The target is an MPN domain-containing protein from Gammaproteobacteria.

Target sequence: MTTDERLLIERARRLLSTAVCRGRMLTSPDEVRDFLLFTLALREQEVFGVLLLDNRNRVLLWRELFYGTLNQTAVYPREVVKLALQHNAAAVILVHNHPSGHPDASEADIALTRRLKQALALIDVRIPDHFIVAGDHTVSMAERGQL

Starting minibinder sequence: SKLMFARLSVAFMKFFLKNKDQLDPEIGREMVKIAEEMKSELEKITEVKDPRFLELKAEGIRVVEEINQ

All complexes described here are computer models, and the binding outcomes drawn from them are predicted rather than measured.

What happens when the binder takes the swaps F5K and I34A?

Computed binding goes down. In helix 1, Phe5 rests against the target's Glu5, Leu8 and Ile9, whereas Lys5 keeps only Glu5, forming a salt bridge. In helix 2, Ala34 gives up Ile34's packing against target Arg11 and Ala12. Lost nonpolar contact at either position could be responsible.

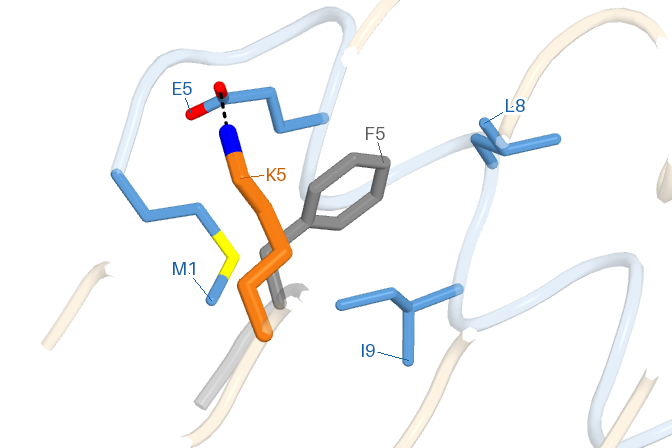
F5K beside target Met1, Glu5, Leu8 and Ile9, with the old side chain gray, the new one orange and target residues blue. These views use one predicted model apiece and draw its polar contacts as dashes; the discussion ignores those that don't recur across predictions.

How does I45M, in a binder loop, affect the starting design?

It is predicted to be tolerated. Ile45 only grazes target Glu5, and methionine settles against it without evident benefit. The starting design remains the parent sequence, which is replaced only when a variant improves on it.

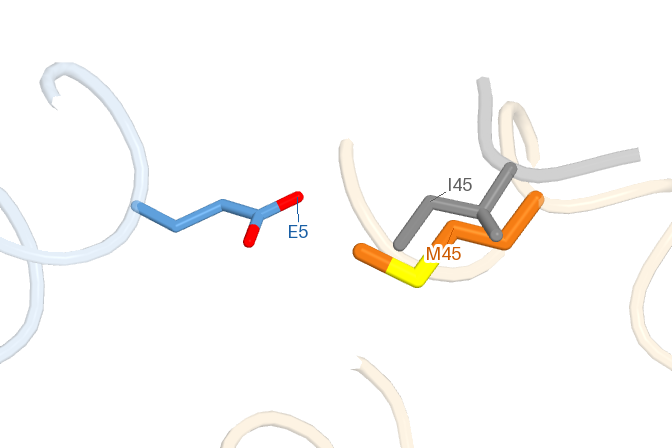
I45M next to target Glu5.

What follows from pairing D24E with I61F?

Computed binding holds steady. Either acid at loop position 24 forms a salt bridge with target Arg22, and neither residue at position 61, in helix 3, makes lasting contact with the target.

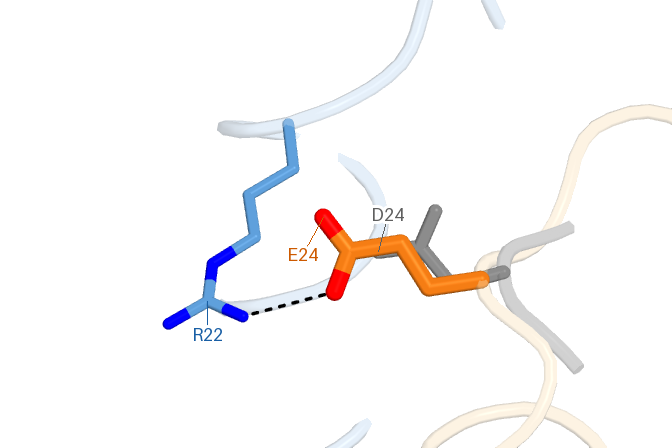
D24E with target Arg22.

Does E37Q, in helix 2, make a difference?

The modelled interface is about as good as before. Gln37 still lies against target Leu8, and a hydrogen bond to target Arg11 replaces the salt bridge, suggesting that the charge here is dispensable.

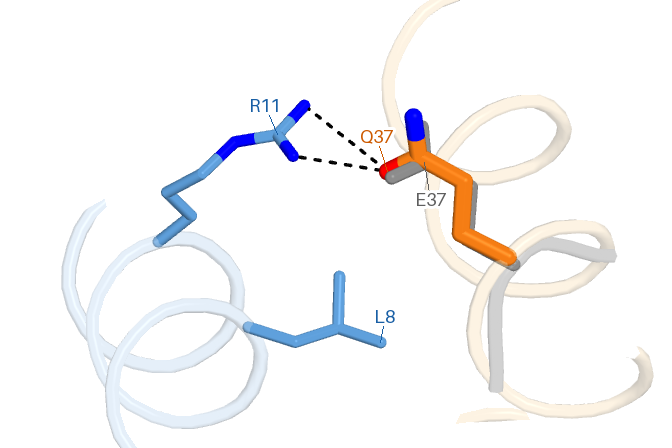
E37Q beside target Leu8 and Arg11.

How does a variant with K2R, E30S and M38R fare?

Computed binding drops sharply. In the parent sequence, Lys2 forms a salt bridge with target Glu5, while Glu30 and Met38 touch target Leu15 and Leu8, respectively. The variant cannot be placed reliably on the target, so its contacts are unknown. A charged Arg38 in nonpolar surroundings is a plausible cause, but the swaps are not tested separately.

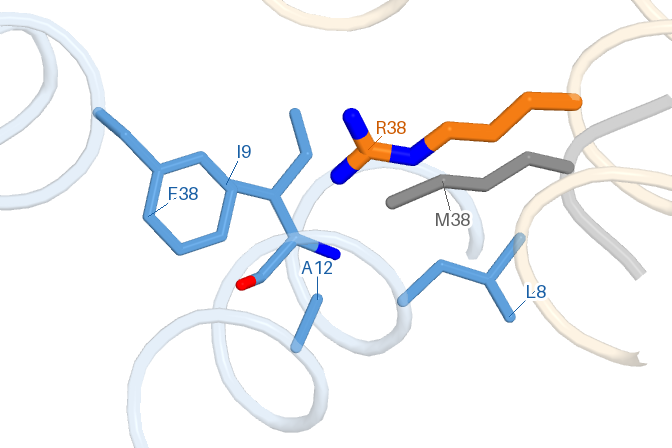
M38R with target Leu8, Ile9, Ala12 and Phe38.

What do M4L, D24E and V63I do together?

The modelled interface improves, and this variant becomes the parent sequence. Leu4, in helix 1, touches target Met1 and Asp136 as methionine does, Glu24 keeps the bridge to target Arg22, and Ile63 in helix 3 has no stable target contact. Elsewhere, binder Phe15 reaches target Val20 and binder Lys18 hydrogen-bonds to the backbone of target Met25, although binder Met31 leaves target Leu16. These contacts do not single out one swap.

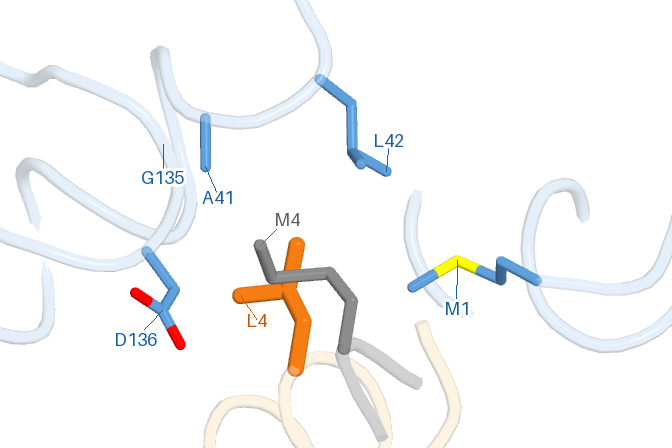
M4L among target Met1, Ala41, Leu42, Gly135 and Asp136.

What is the effect of N19Y, in helix 1?

Computed binding stays about level, so the swap is not kept. Asn19 touches only target Met25; tyrosine adds contact with target Glu31 and hydrogen bonds to it and to the backbone of target Leu26. Binder Lys18 and Leu23 lose their links to target Met25, which may offset the gains.

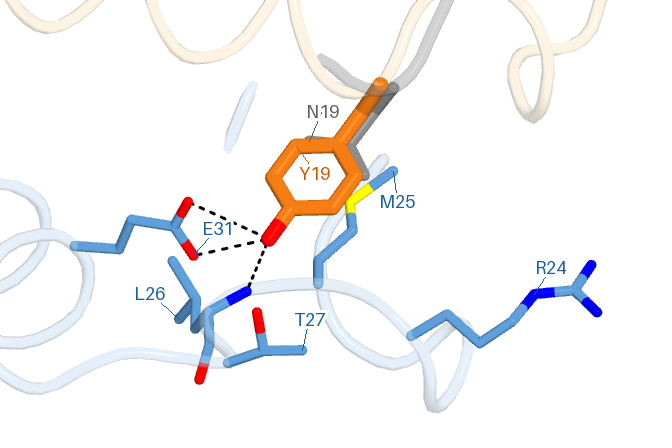
N19Y with target Arg24, Met25, Leu26, Thr27 and Glu31.

What if L4M returns methionine to position 4?

The reversal is predicted to diminish binding. Met4 keeps target Met1 and Asp136 and even adds Ala41, but binder Lys18 loses its hydrogen bond to target Met25. This isolates leucine as a contributor to the earlier gain, perhaps because its less flexible side chain seats the helix better. Leu4 stays.

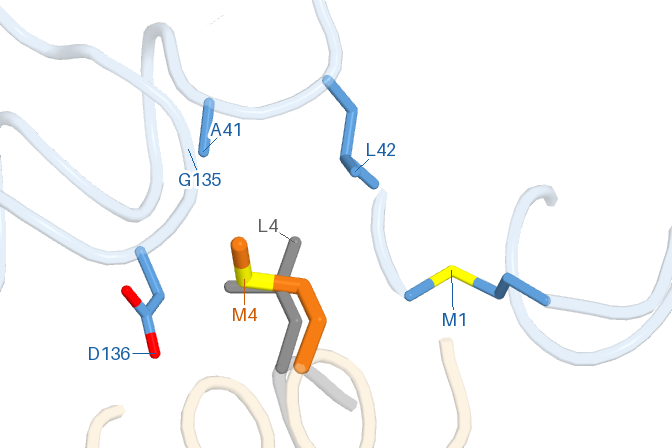
L4M among target Met1, Ala41, Leu42, Gly135 and Asp136.

How does the binder respond to E37Y plus I45G?

The pair is predicted to be tolerated, and the parent sequence stands. Tyr37 retains contact with target Leu8 without the salt bridge to Arg11, again suggesting that this bridge is optional. Gly45 gives up only a glancing contact with target Glu5.

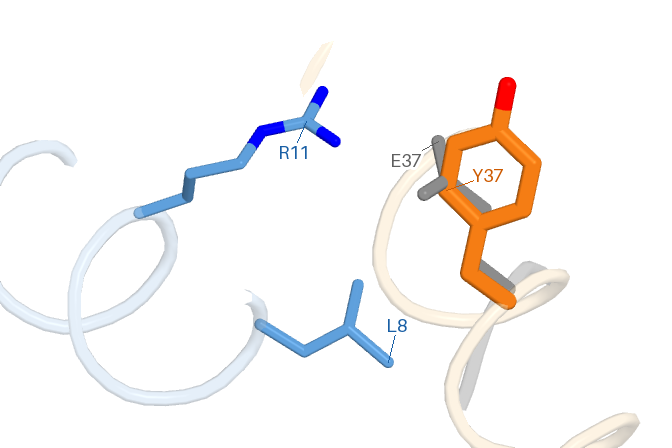
E37Y beside target Leu8 and Arg11.

What comes of combining S1K, L8Y and M31G?

The modelled interface deteriorates greatly. Position 1 skims target Met1 either way. In helix 1, Tyr8 keeps leucine's contacts with target Ile9, Leu37 and Phe38 and adds Ala41 and Leu42, but brings a hydroxyl into a nonpolar patch. Gly31 loses most of methionine's contact with target Leu15 and may loosen helix 2. Either or both could explain the drop.

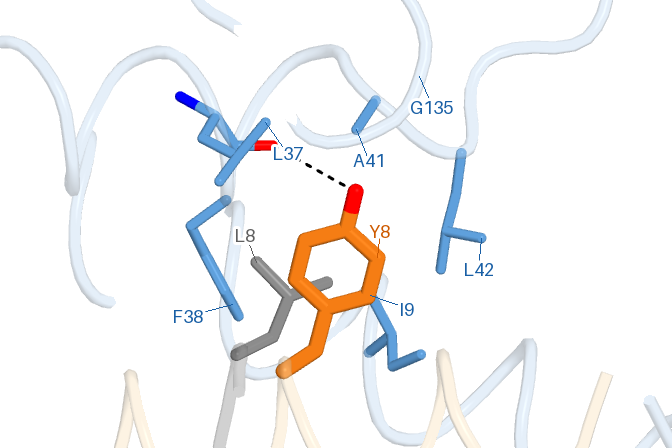
L8Y among target Ile9, Leu37, Phe38, Ala41, Leu42 and Gly135.

Does the hydroxyl added by F15Y matter?

It is predicted to be damaging. Phe15, in helix 1, nestles among target Leu16, Ala19, Val20, Met25 and Leu26, of which tyrosine keeps only Leu16 and Met25. Binder Lys18 also loses its bond to the target backbone. The polar tip probably fits poorly against this greasy surface.

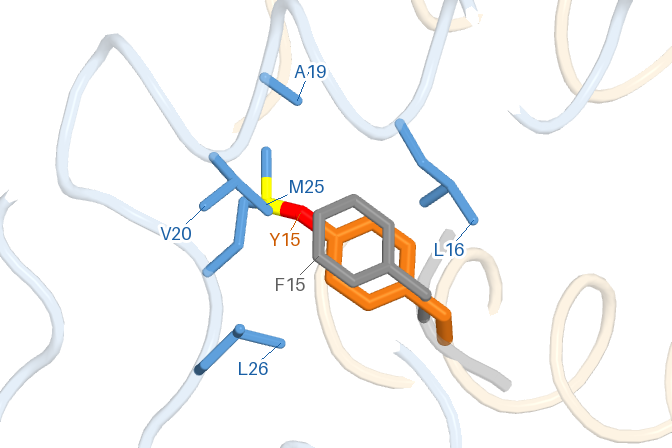
F15Y with target Leu16, Ala19, Val20, Met25 and Leu26.

What happens when A11I accompanies N19Y?

Computed binding goes up, and both swaps enter the parent sequence. In helix 1, Ala11 touches only target Asp34, while the larger isoleucine also reaches Phe38. Tyr19 hydrogen-bonds to target Thr27, Glu31 and the Leu26 backbone, and binder Phe15 shifts from target Ala19 and Val20 toward Glu31 and Asp34. Since N19Y alone changes little, Ile11 probably supplies the gain, by itself or in cooperation with tyrosine.

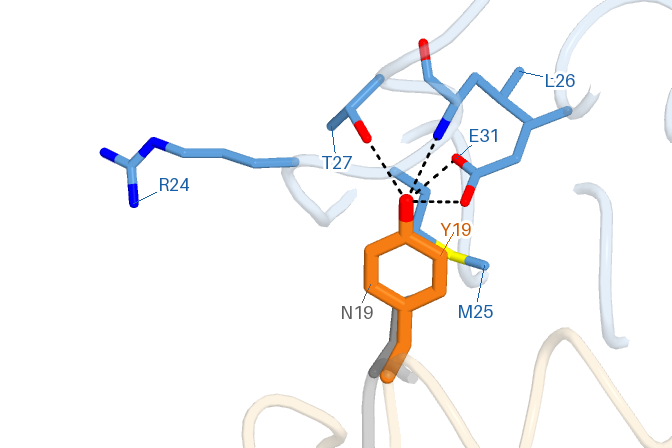
N19Y beside target Arg24, Met25, Leu26, Thr27 and Glu31.

How do the loop swaps T46K and E47D compare with the parent sequence?

Predicted binding is essentially unchanged, and they are not carried forward. Neither position engages the target consistently, before or after.

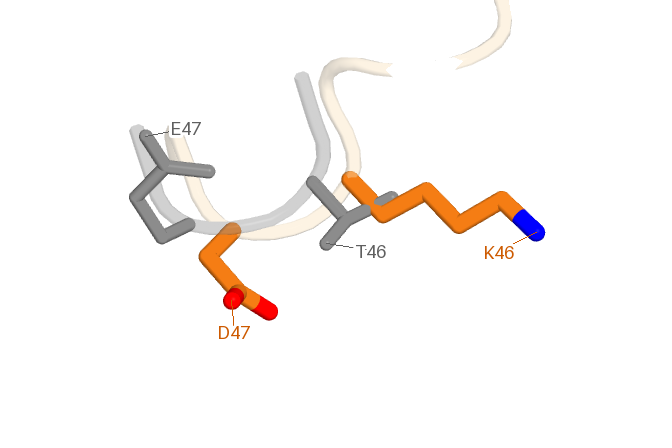
T46K and E47D, with no target residue near enough to draw.

What does F16T, in helix 1, do?

It is predicted to boost binding and joins the parent sequence. Neither side chain has a stable target contact, so direct contacts do not explain the result. Binder Leu23 now meets target Met25 and binder Met38 meets target Phe38, hinting at a small rearrangement of the binder.

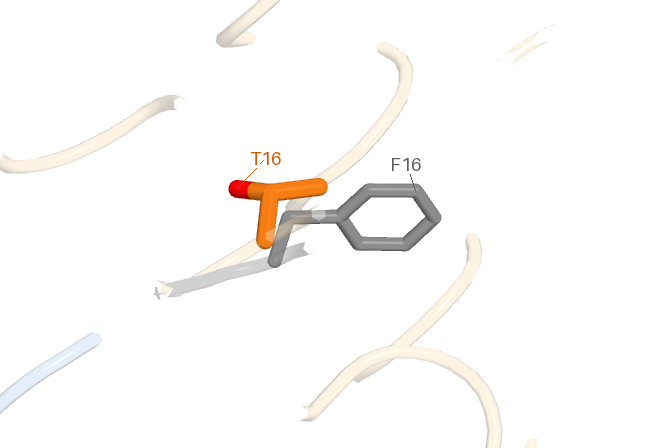
F16T, with no target residue close enough to show.

Where do E30L and I34M, both in helix 2, leave the design?

The modelled interface neither improves nor deteriorates appreciably, so neither swap is kept. Leu30 stays against target Leu15 but forfeits a salt bridge to Arg11. Met34 keeps target Arg11 and Ala12 while trading Leu15 for Leu8. Gains and losses may roughly cancel.

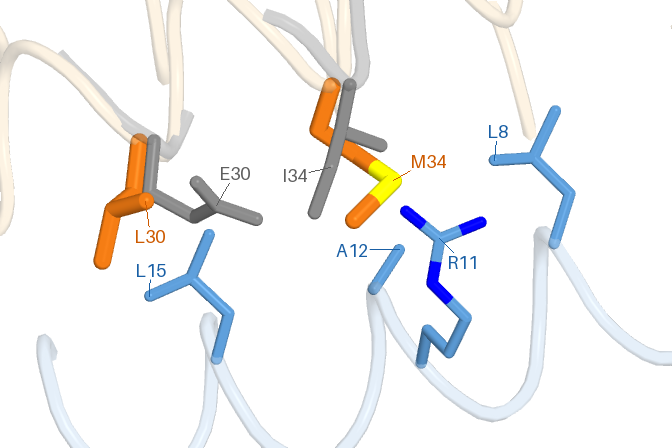
I34M and E30L with target Leu8, Arg11, Ala12 and Leu15.

What results from K2H, F12D and M31L?

Computed binding goes down. His2 replaces the salt bridge to target Glu5 with a hydrogen bond, and Leu31 touches target Leu16 as well as Leu15. In helix 1, Phe12 covers target Ala12 and Phe38, whereas Asp12 keeps only Phe38. Putting a charge on that nonpolar surface is the likeliest cause, though no variant isolates it.

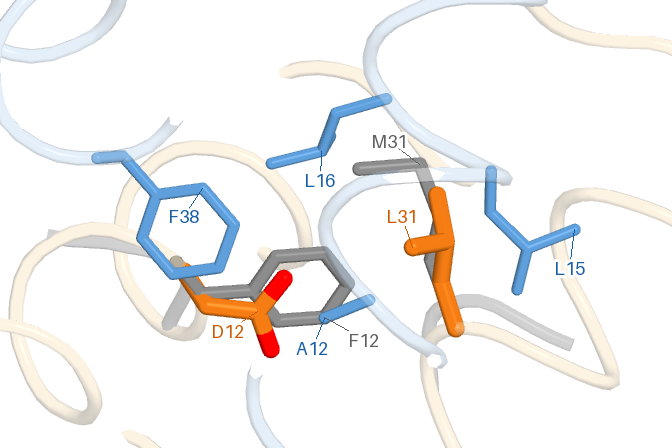
F12D and M31L with target Ala12, Leu15, Leu16 and Phe38.

The best design carries M4L, A11I, F16T, N19Y, D24E and V63I. Its interface is modelled with confidence, and its predicted binding is far better than the starting design's.

Final sequence: SKLLFARLSVIFMKFTLKYKDQLEPEIGREMVKIAEEMKSELEKITEVKDPRFLELKAEGIRIVEEINQ

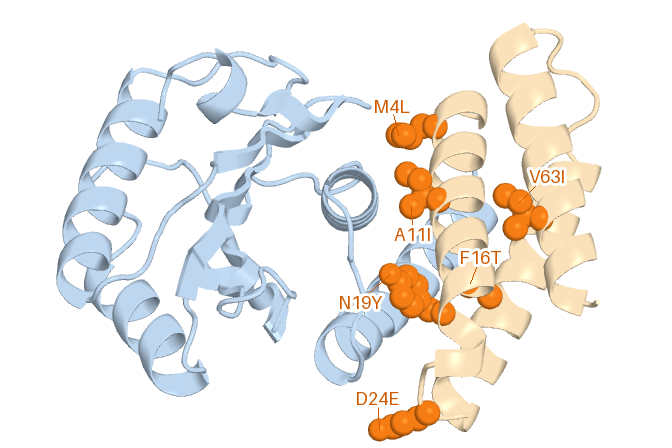
The final complex, with the target pale blue, the binder pale orange and side chains that differ from the start as orange spheres.

The predictions favor a binder whose first two helices present a nonpolar face. On helix 1, that means leucine over methionine at position 4, Phe5 and Leu8 against target Ile9, Ile11 and Phe12 against target Phe38, and phenylalanine over tyrosine at position 15, near target Leu16 and Met25. On helix 2, Met31, Ile34 and Met38 cover the target's Leu8, Ala12 and Leu15. Threonine is preferred to phenylalanine at binder position 16, apparently for indirect reasons.

Around this face, the favored design pairs its Lys2, Arg7, Lys18 and Glu24 with target Glu5, Asp136, Glu31 and Arg22, respectively, while its Tyr19, kept together with Ile11, supplies hydrogen bonds. Binder positions 37 and 45 to 47 accept the alternatives tried. The models argue against putting charges or hydroxyls into the nonpolar face, or trimming it to alanine or glycine, although most of that evidence comes from combined swaps.